The target was the lysozyme inhibitor LprI-like N-terminal domain-containing protein.

Target sequence: MRLSSLFIVIGLVVSNSFAYAGDRCNNATTQPELTECSAQAYQTADEALNEAYQVLVDQLSNNTASLEKLRAAQRAWIGFRDTECAFESSAVEGGSAQPMVRNGCLEGLTEARAETLRKHAECEEGDLSCPR

Starting nanobody (VHH), numbered sequentially along the chain: QVQLQESGGGLVQAGGSLRLSCAASGYTVSSYRMAWYRQAPGKEREFVAAIYPNGLTLYADSVKGRFTISRDNAKNTVYLQMNSLKPEDTAVYYCAARRARGFDETEYWGQGTQVTVSS

In silico complex, binder last:
């Protein structure tokens, strides 16, 4: 008699990704709902980025030269993010979908930046690309 | 207005334990990065530990495994549990808060509490 493998774990992991935004975003269908949900998704990405940034700032508290380089890189990235997403949403400028398109762009770039900063915060001491 | 008040400092023998408290008012501790710093006489203030809104914690290498930062959102209070204390831990300990949103790095500071570890 063989025990069947229980691989029902997959469903639990996926459902947690939407718990903080509430069930309304799982069912959003109107433009106002989709825009609000895109704003919440960007806000979540922004919170993740800010936290990764704050951790890295604290890790660099004794290295002011590296800390100043981090600040300069972050300022430049903010300028890039804002202008890129203005460009990406330009085809829908003045339309009701423009904020949703811009928010999706902001979310994507912000998630990528948060991941980069998180990797800097988590890098090993012997890694030559570890800025701390 | 953001205000922080430390307590729980004192004199303790080497190897002993203390728990510091930081009572916060004017904001919710869970929306800020909360940290402990310390300053020994004649030395620069140094980072000890932080707790972030998502619950992540960070420790200075000199205190890892001996100190634990935590928070109680119901009491709006952050703690530093200090175990296996050494004379080198003698310092004024400061609670600090930084807004977790934007890239504002403004620090709000408490008055400090003295910890003295005798050999």
């Amino acid at each position: 008699m063989r025990l069947s493998s229980l691989f029902i774990v997959i469903g639990l992991v996926v459902s947690n990704s939407f718990a903080y935004a509430g069930d309304r975003c799982n069912n959003a269908t109107t433009q106002p709902e989709l825009t609000e949900c895109s704003a919440q998704a960007y806000q979540t990405a922004d919170e993740a980025l800010n936290e990764a940034y704050q951790v890295l700032v604290d890790q660099l508290s004794n290295n002011t030269a590296s800390l100043e380089k981090l600040r300069a890189a972050q300022r430049a990235w903010i300028g890039f993010r804002d202008t890129e997403c203005a460009f990406e949403s330009s085809a829908v400028e003045g339309g009701s979908a423009q904020p949703m398109v811009r928010n999706g762009c902001l979310e994507g770039l912000t998630e990528a930046r948060a991941e980069t900063l998180r990797k800097h915060a988590e890098c090993e001491e012997g890694d030559l690309s570890c800025p701390r | 207005q953001v205000q922080l008040q430390e307590s729980g400092g004192g004199l303790v023998q080497a190897g002993g334990s203390l728990r510091l408290s930081c009572a916060a008012s004017g904001y919710t501790v869970s929306s800020y990065r909360m940290a402990w710093y310390r300053q020994a006489p004649g030395k620069e203030r140094e980072f000890v530990a932080a707790i972030y809104p998502n619950g992540l914690t960070l420790y200075a290498d000199s205190v890892k495994g001996r100190f634990t930062i935590s928070r109680d959102n119901a009491k709006n209070t952050v703690y530093l549990q200090m175990n296996s204390l050494k004379p080198e831990d003698t310092a004024v300990y400061y609670c600090a808060a930084r807004r977790a949103r934007g890239f504002d790095e403004t620090e709000y500071w408490g008055q400090g509490t003295q910890v003295t570890v005798s050999s």

All structures and changes in binding were computational predictions, not laboratory measurements.

## Variant 1: L56Y

The CDR2 substitution L56Y left predicted binding essentially unchanged. Leucine had only grazed target E51 and V55. Tyrosine packed against V55, but binder Y52 lost its packing on E51, so the gain and loss may have cancelled. The starting design remained the parent.

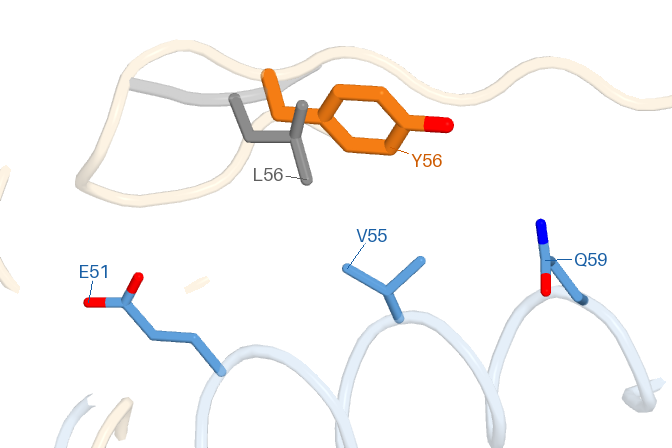
L56Y near target E51, V55 and Q59, with the old side chain in gray, the new one in orange and target residues in blue. Dashes in these pictures mark polar contacts in a single prediction; the text follows the consensus of the predictions, so the two can differ.

## Variant 2: F103L

F103L, in CDR3, was predicted to boost binding. Phenylalanine had rested against target L49, Y53, Q74 and I78, whereas leucine lay against the helical residues Q74, R75 and I78. Nearby, binder A100 gained packing on target Q54, and binder G102 formed a backbone hydrogen bond with target N50. A close approach between the like charges of binder E107 and target D58 also disappeared. The smaller hydrophobic side chain may have let the loop settle more favorably. This variant became the parent.

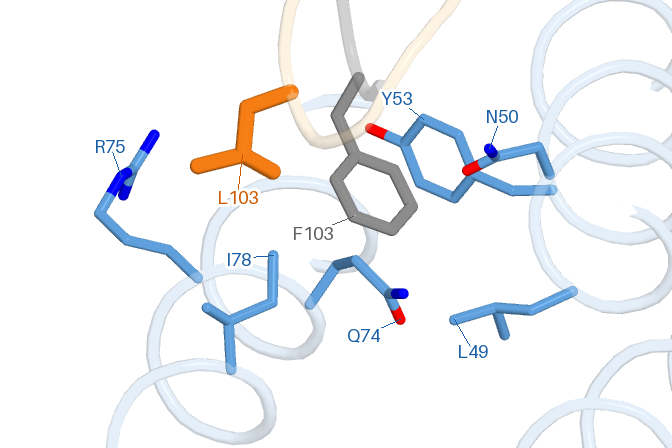
F103L among target L49, N50, Y53, Q74, R75 and I78.

## Variant 3: R101P/E105I

With R101P/E105I in CDR3, the modelled interaction became much weaker. Binder position 101 only brushed target N50, as either arginine or proline. Binder E105 had formed a salt bridge with target R71 and a hydrogen bond with Y53 while packing against Y53 and V57, and isoleucine kept only the V57 contact. The lost polar bonds were a plausible cause, although proline could also have constrained the loop. Neither substitution was kept.

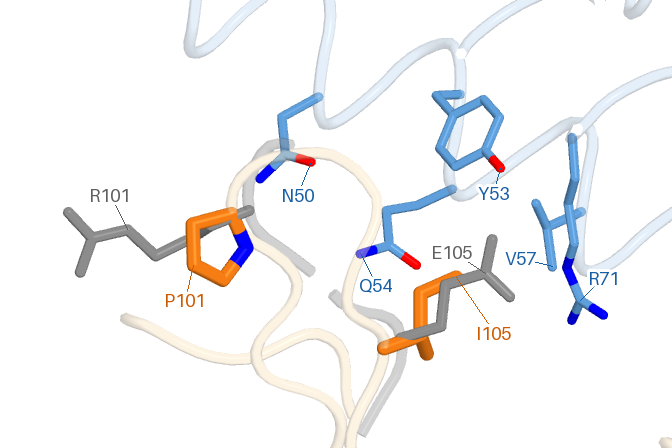
R101P/E105I with target N50, Y53, Q54, V57 and R71.

## Variant 4: L58K

The predicted effect of L58K, in CDR2, was strongly negative. Leucine had packed against target D58 and Q59, while lysine made only glancing contact with V55 and Q59. Despite its positive charge, it formed no salt bridge with D58, so in this parent the packing appeared to be lost without compensation. The parent was retained.

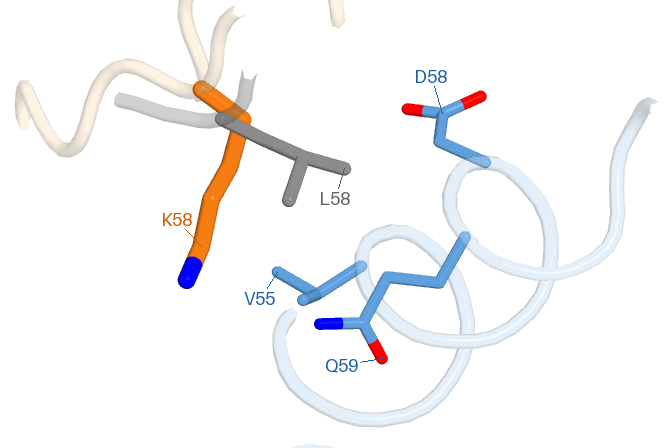
L58K beside target V55, D58 and Q59.

## Variant 5: E105V

E105V, in CDR3, was predicted to diminish binding sharply. Valine made no consistent contact in place of glutamate's interactions with target Y53, V57 and R71, and the nanobody shifted on the target. Binder framework residue F47 gained packing on target S61, but binder A100, G102 and L103 lost their respective contacts with target Q54, N50 and Q74. This suggested that glutamate held CDR3 in place through polar bonds that neither valine nor isoleucine could supply. The substitution was dropped.

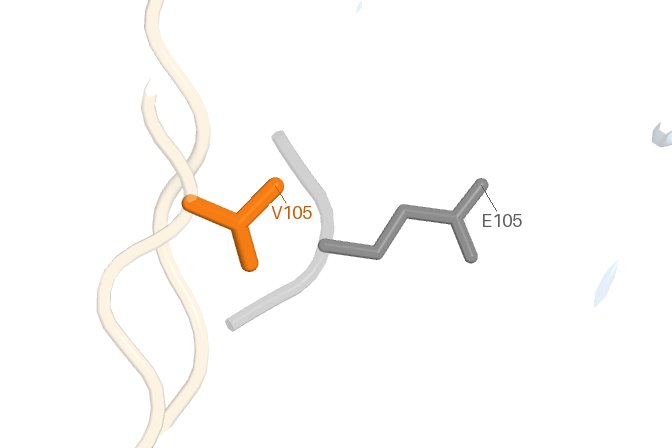
E105V, with the parent binder superimposed on the variant's pose.

## Variant 6: R33E

The CDR1 charge reversal R33E made the modelled interaction far weaker. Arginine had formed a salt bridge with target D58. The variant could not be placed reliably on the target, leaving its contacts unknown, but a glutamate facing that aspartate would be expected to turn attraction into repulsion. The parent kept R33.

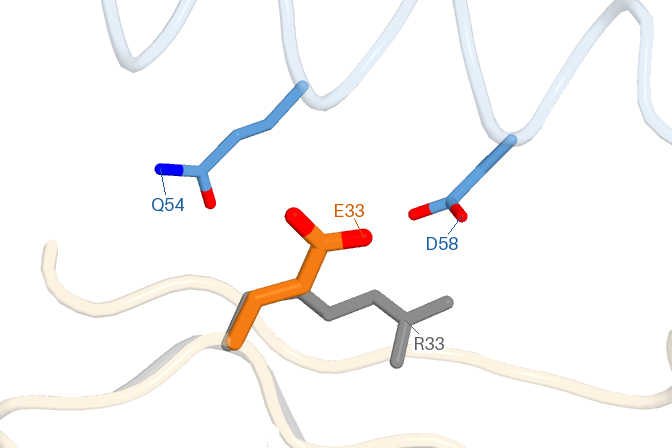
R33E near target Q54 and D58, with the variant superimposed on the parent's pose.

## Variant 7: R98L

R98L, in CDR3, had a large negative effect on predicted binding. Like R33, binder R98 had been salt-bridged to target D58, and without it no dependable binding orientation emerged. Leucine cannot pair with a carboxylate, and the remaining R33 was apparently not enough to secure the site. The variant was not carried forward.

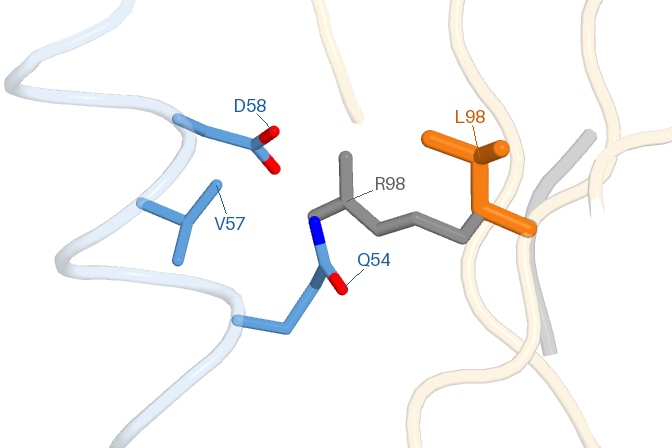
R98L alongside target Q54, V57 and D58.

## Variant 8: R33H/L56V

Combining CDR1 and CDR2 substitutions in R33H/L56V was predicted to diminish binding greatly. In the parent, R33 paired with target D58, while L56 only skimmed target V55. The variant's placement was too uncertain to assign contacts. Histidine is shorter than arginine and mostly uncharged at neutral pH, making loss of the salt bridge a reasonable explanation, though a contribution from L56V could not be excluded. The parent was unchanged.

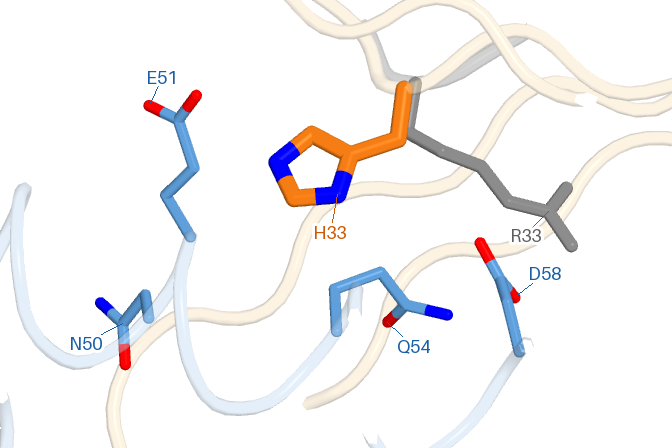
R33H with target N50, E51, Q54 and D58.

## Variant 9: N54S/L58K

The modelled interaction became stronger with the CDR2 pair N54S/L58K. Binder N54 had hydrogen-bonded to and packed against target E51. Serine gave up the packing but kept a hydrogen bond and added another involving the backbone. Binder K58 again lost leucine's packing on target D58 and Q59, and only grazed V55.

This sequence differed from variant 4 only by N54S, so serine accounted for the reversal when K58 was present, perhaps because its small size let the backbone approach E51. N54S was not tried with L58, so there was no evidence that lysine itself helped. Both substitutions joined F103L in the new parent.

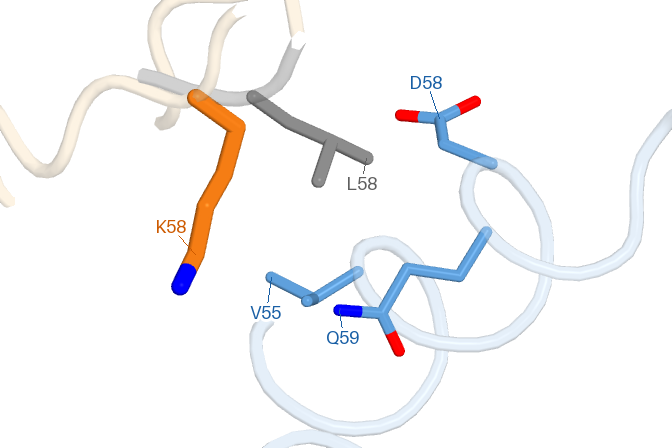
The L58K substitution of N54S/L58K, near target V55, D58 and Q59.

## Variant 10: R99H

R99H, in CDR3, made no appreciable difference to predicted binding. Arginine and histidine each had only marginal contact with target Q54, suggesting that this side chain, unlike its neighbor R98, contributed little to the interface. The parent kept R99.

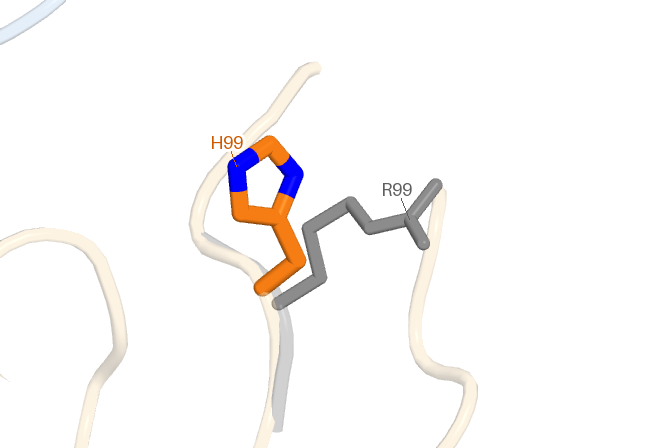
Close-up of R99H in the binder.

## Variant 11: S54Y/A100Q

For S54Y/A100Q, spanning CDR2 and CDR3, the predicted effect was strongly negative. The parent's S54 had hydrogen-bonded to target E51, and its A100 had made a backbone hydrogen bond with target N50. No reliable complex was obtained for the variant. Larger side chains may have crowded these close backbone approaches, but the effects of the two substitutions could not be separated. Both were discarded.

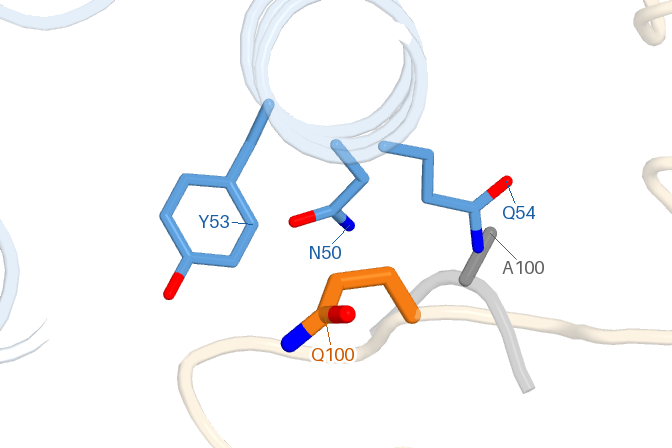
A100Q beside target N50, Y53 and Q54.

## Variant 12: R33K/Y52L

R33K/Y52L, in CDR1 and CDR2, greatly weakened the modelled interaction. Both original residues had engaged target D58, R33 through a salt bridge and Y52 through a hydrogen bond, and Y52 had also packed against target E51, Q54 and V55. The variant's orientation was unresolved. Lysine retains the charge but lacks arginine's broad hydrogen-bonding group, and leucine has neither tyrosine's ring nor its hydroxyl, so either or both could have been responsible. The parent was retained.

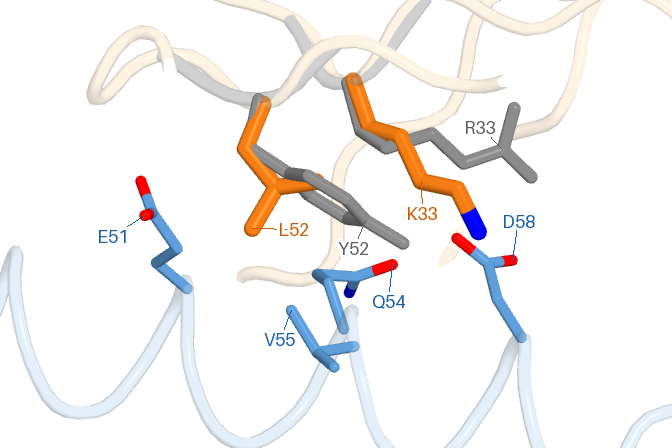
R33K/Y52L with target E51, Q54, V55 and D58, the variant overlaid on the parent's pose.

## Variant 13: R98H/R101L

The CDR3 pair R98H/R101L was predicted to diminish binding severely. In this parent, R98 hydrogen-bonded to and packed against target Q54 as well as pairing with D58, whereas R101 scarcely reached target N50. The variant had no well-defined position on the target. Loss of R98 was the likelier cause, consistent with R98L, although neither substitution was examined alone. Neither was kept.

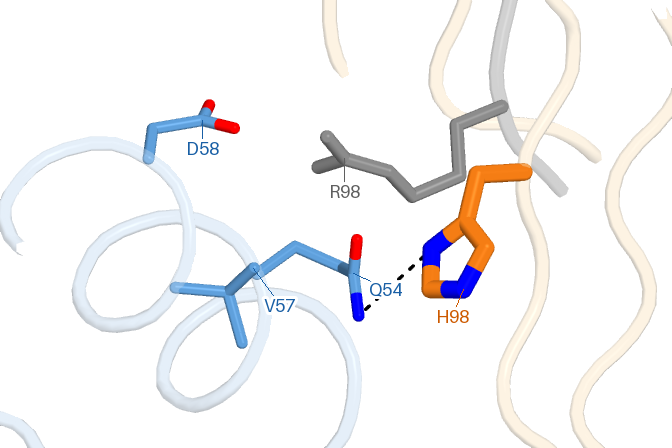
R98H near target Q54, V57 and D58.

## Variant 14: A50H

A50H, in CDR2, had a positive predicted effect. Alanine had hardly reached target D58, whereas histidine packed against it. The larger side chain probably filled spare room beside the aspartate, which remained bonded to binder R33, Y52 and R98. This variant became the parent.

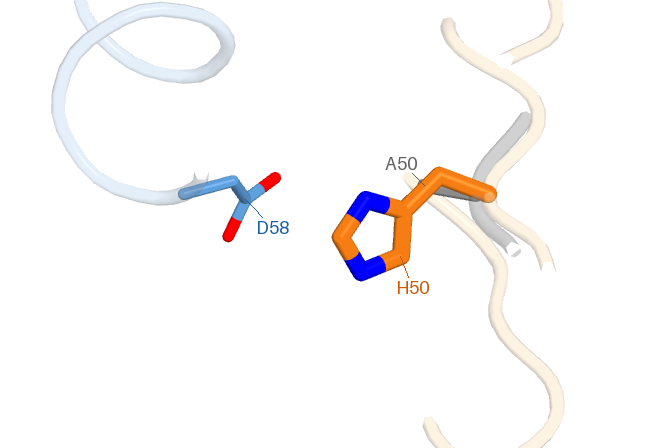
A50H next to target D58.

## Variant 15: S54E

With S54E in CDR2, the modelled interaction became far weaker. Serine had hydrogen-bonded to target E51, including through the backbone, and the variant gave no trustworthy binding geometry. Glutamate would bring a longer, negatively charged side chain up to another glutamate, so repulsion, crowding or both were plausible causes. The parent kept S54.

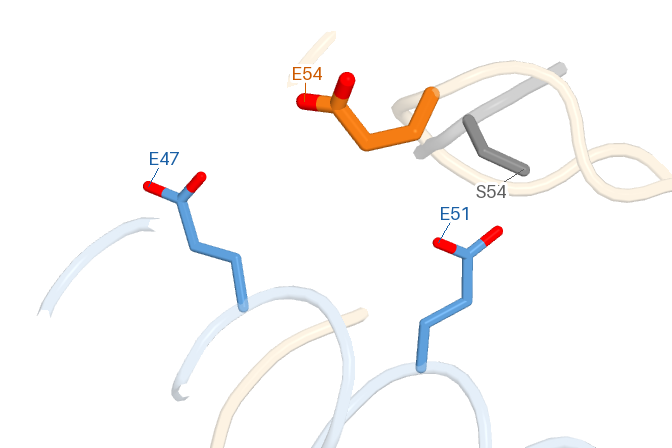
S54E with target E47 and E51.

## Variant 16: L103Y

L103Y, in CDR3, was predicted to diminish binding. In this parent, leucine packed against target Y53, Q74, R75 and I78. Tyrosine lost the R75 contact, kept the others and added a hydrogen bond to Q74. Binder R101 also gained a salt bridge with target E47, but binder G102 lost its backbone hydrogen bond to target N50. The R75 packing and G102 bond had likewise been absent with phenylalanine, suggesting that an aromatic ring here seated the loop less well, even with extra polar contacts. The substitution was not adopted.

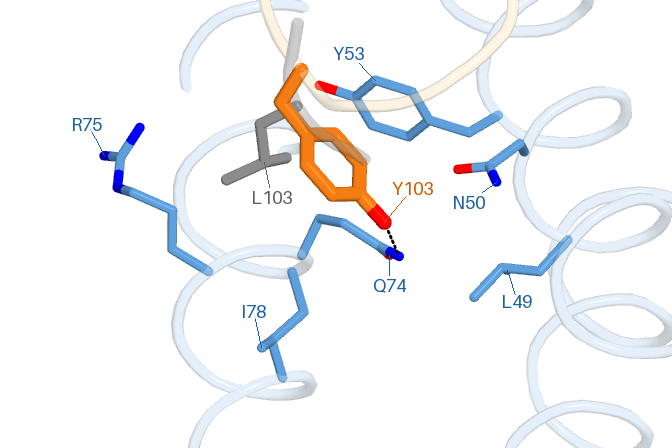
L103Y among target L49, N50, Y53, Q74, R75 and I78.

## Resulting design and interface preferences

The best design was variant 14, carrying A50H/N54S/L58K/F103L. Its predicted binding was far stronger than that of the starting nanobody, and its interface was modelled with confidence.

Final sequence: QVQLQESGGGLVQAGGSLRLSCAASGYTVSSYRMAWYRQAPGKEREFVAHIYPSGLTKYADSVKGRFTISRDNAKNTVYLQMNSLKPEDTAVYYCAARRARGLDETEYWGQGTQVTVSS

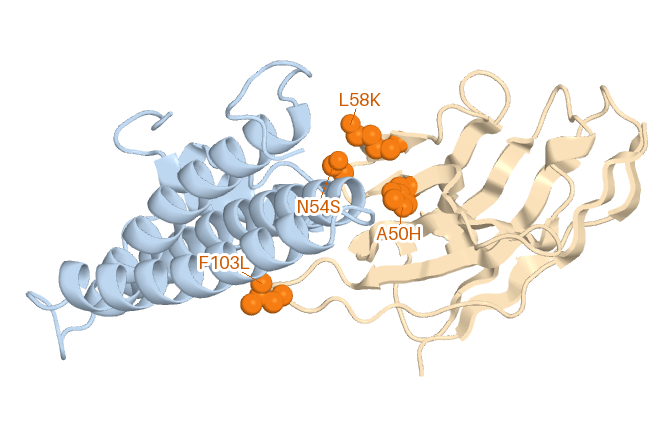
The final complex, with the target in pale blue, the binder in pale orange and side chains that differ from the start as orange spheres.

The predictions favored a binder that surrounded target D58, with arginines at binder positions 33 and 98 for salt bridges, histidine at 50 for packing, and tyrosine at 52 to supply a hydrogen bond while lying along target E51, Q54 and V55. A small polar serine at binder position 54 suited target E51. In CDR3, they favored leucine at 103 against target Y53, Q74, R75 and I78, and glutamate at 105 to bond with target Y53 and R71, while the small residues A100 and G102 made backbone hydrogen bonds to target N50.

Binder positions 56 and 99 each tolerated a substitution without benefit, and lysine at 58 was accommodated only alongside S54. The changes to avoid, according to the predictions, were removing or reversing the positive charges facing target D58, placing an acidic or possibly any bulky residue at binder position 54, using an aromatic ring at 103, and exchanging the glutamate at 105 for a hydrophobic side chain.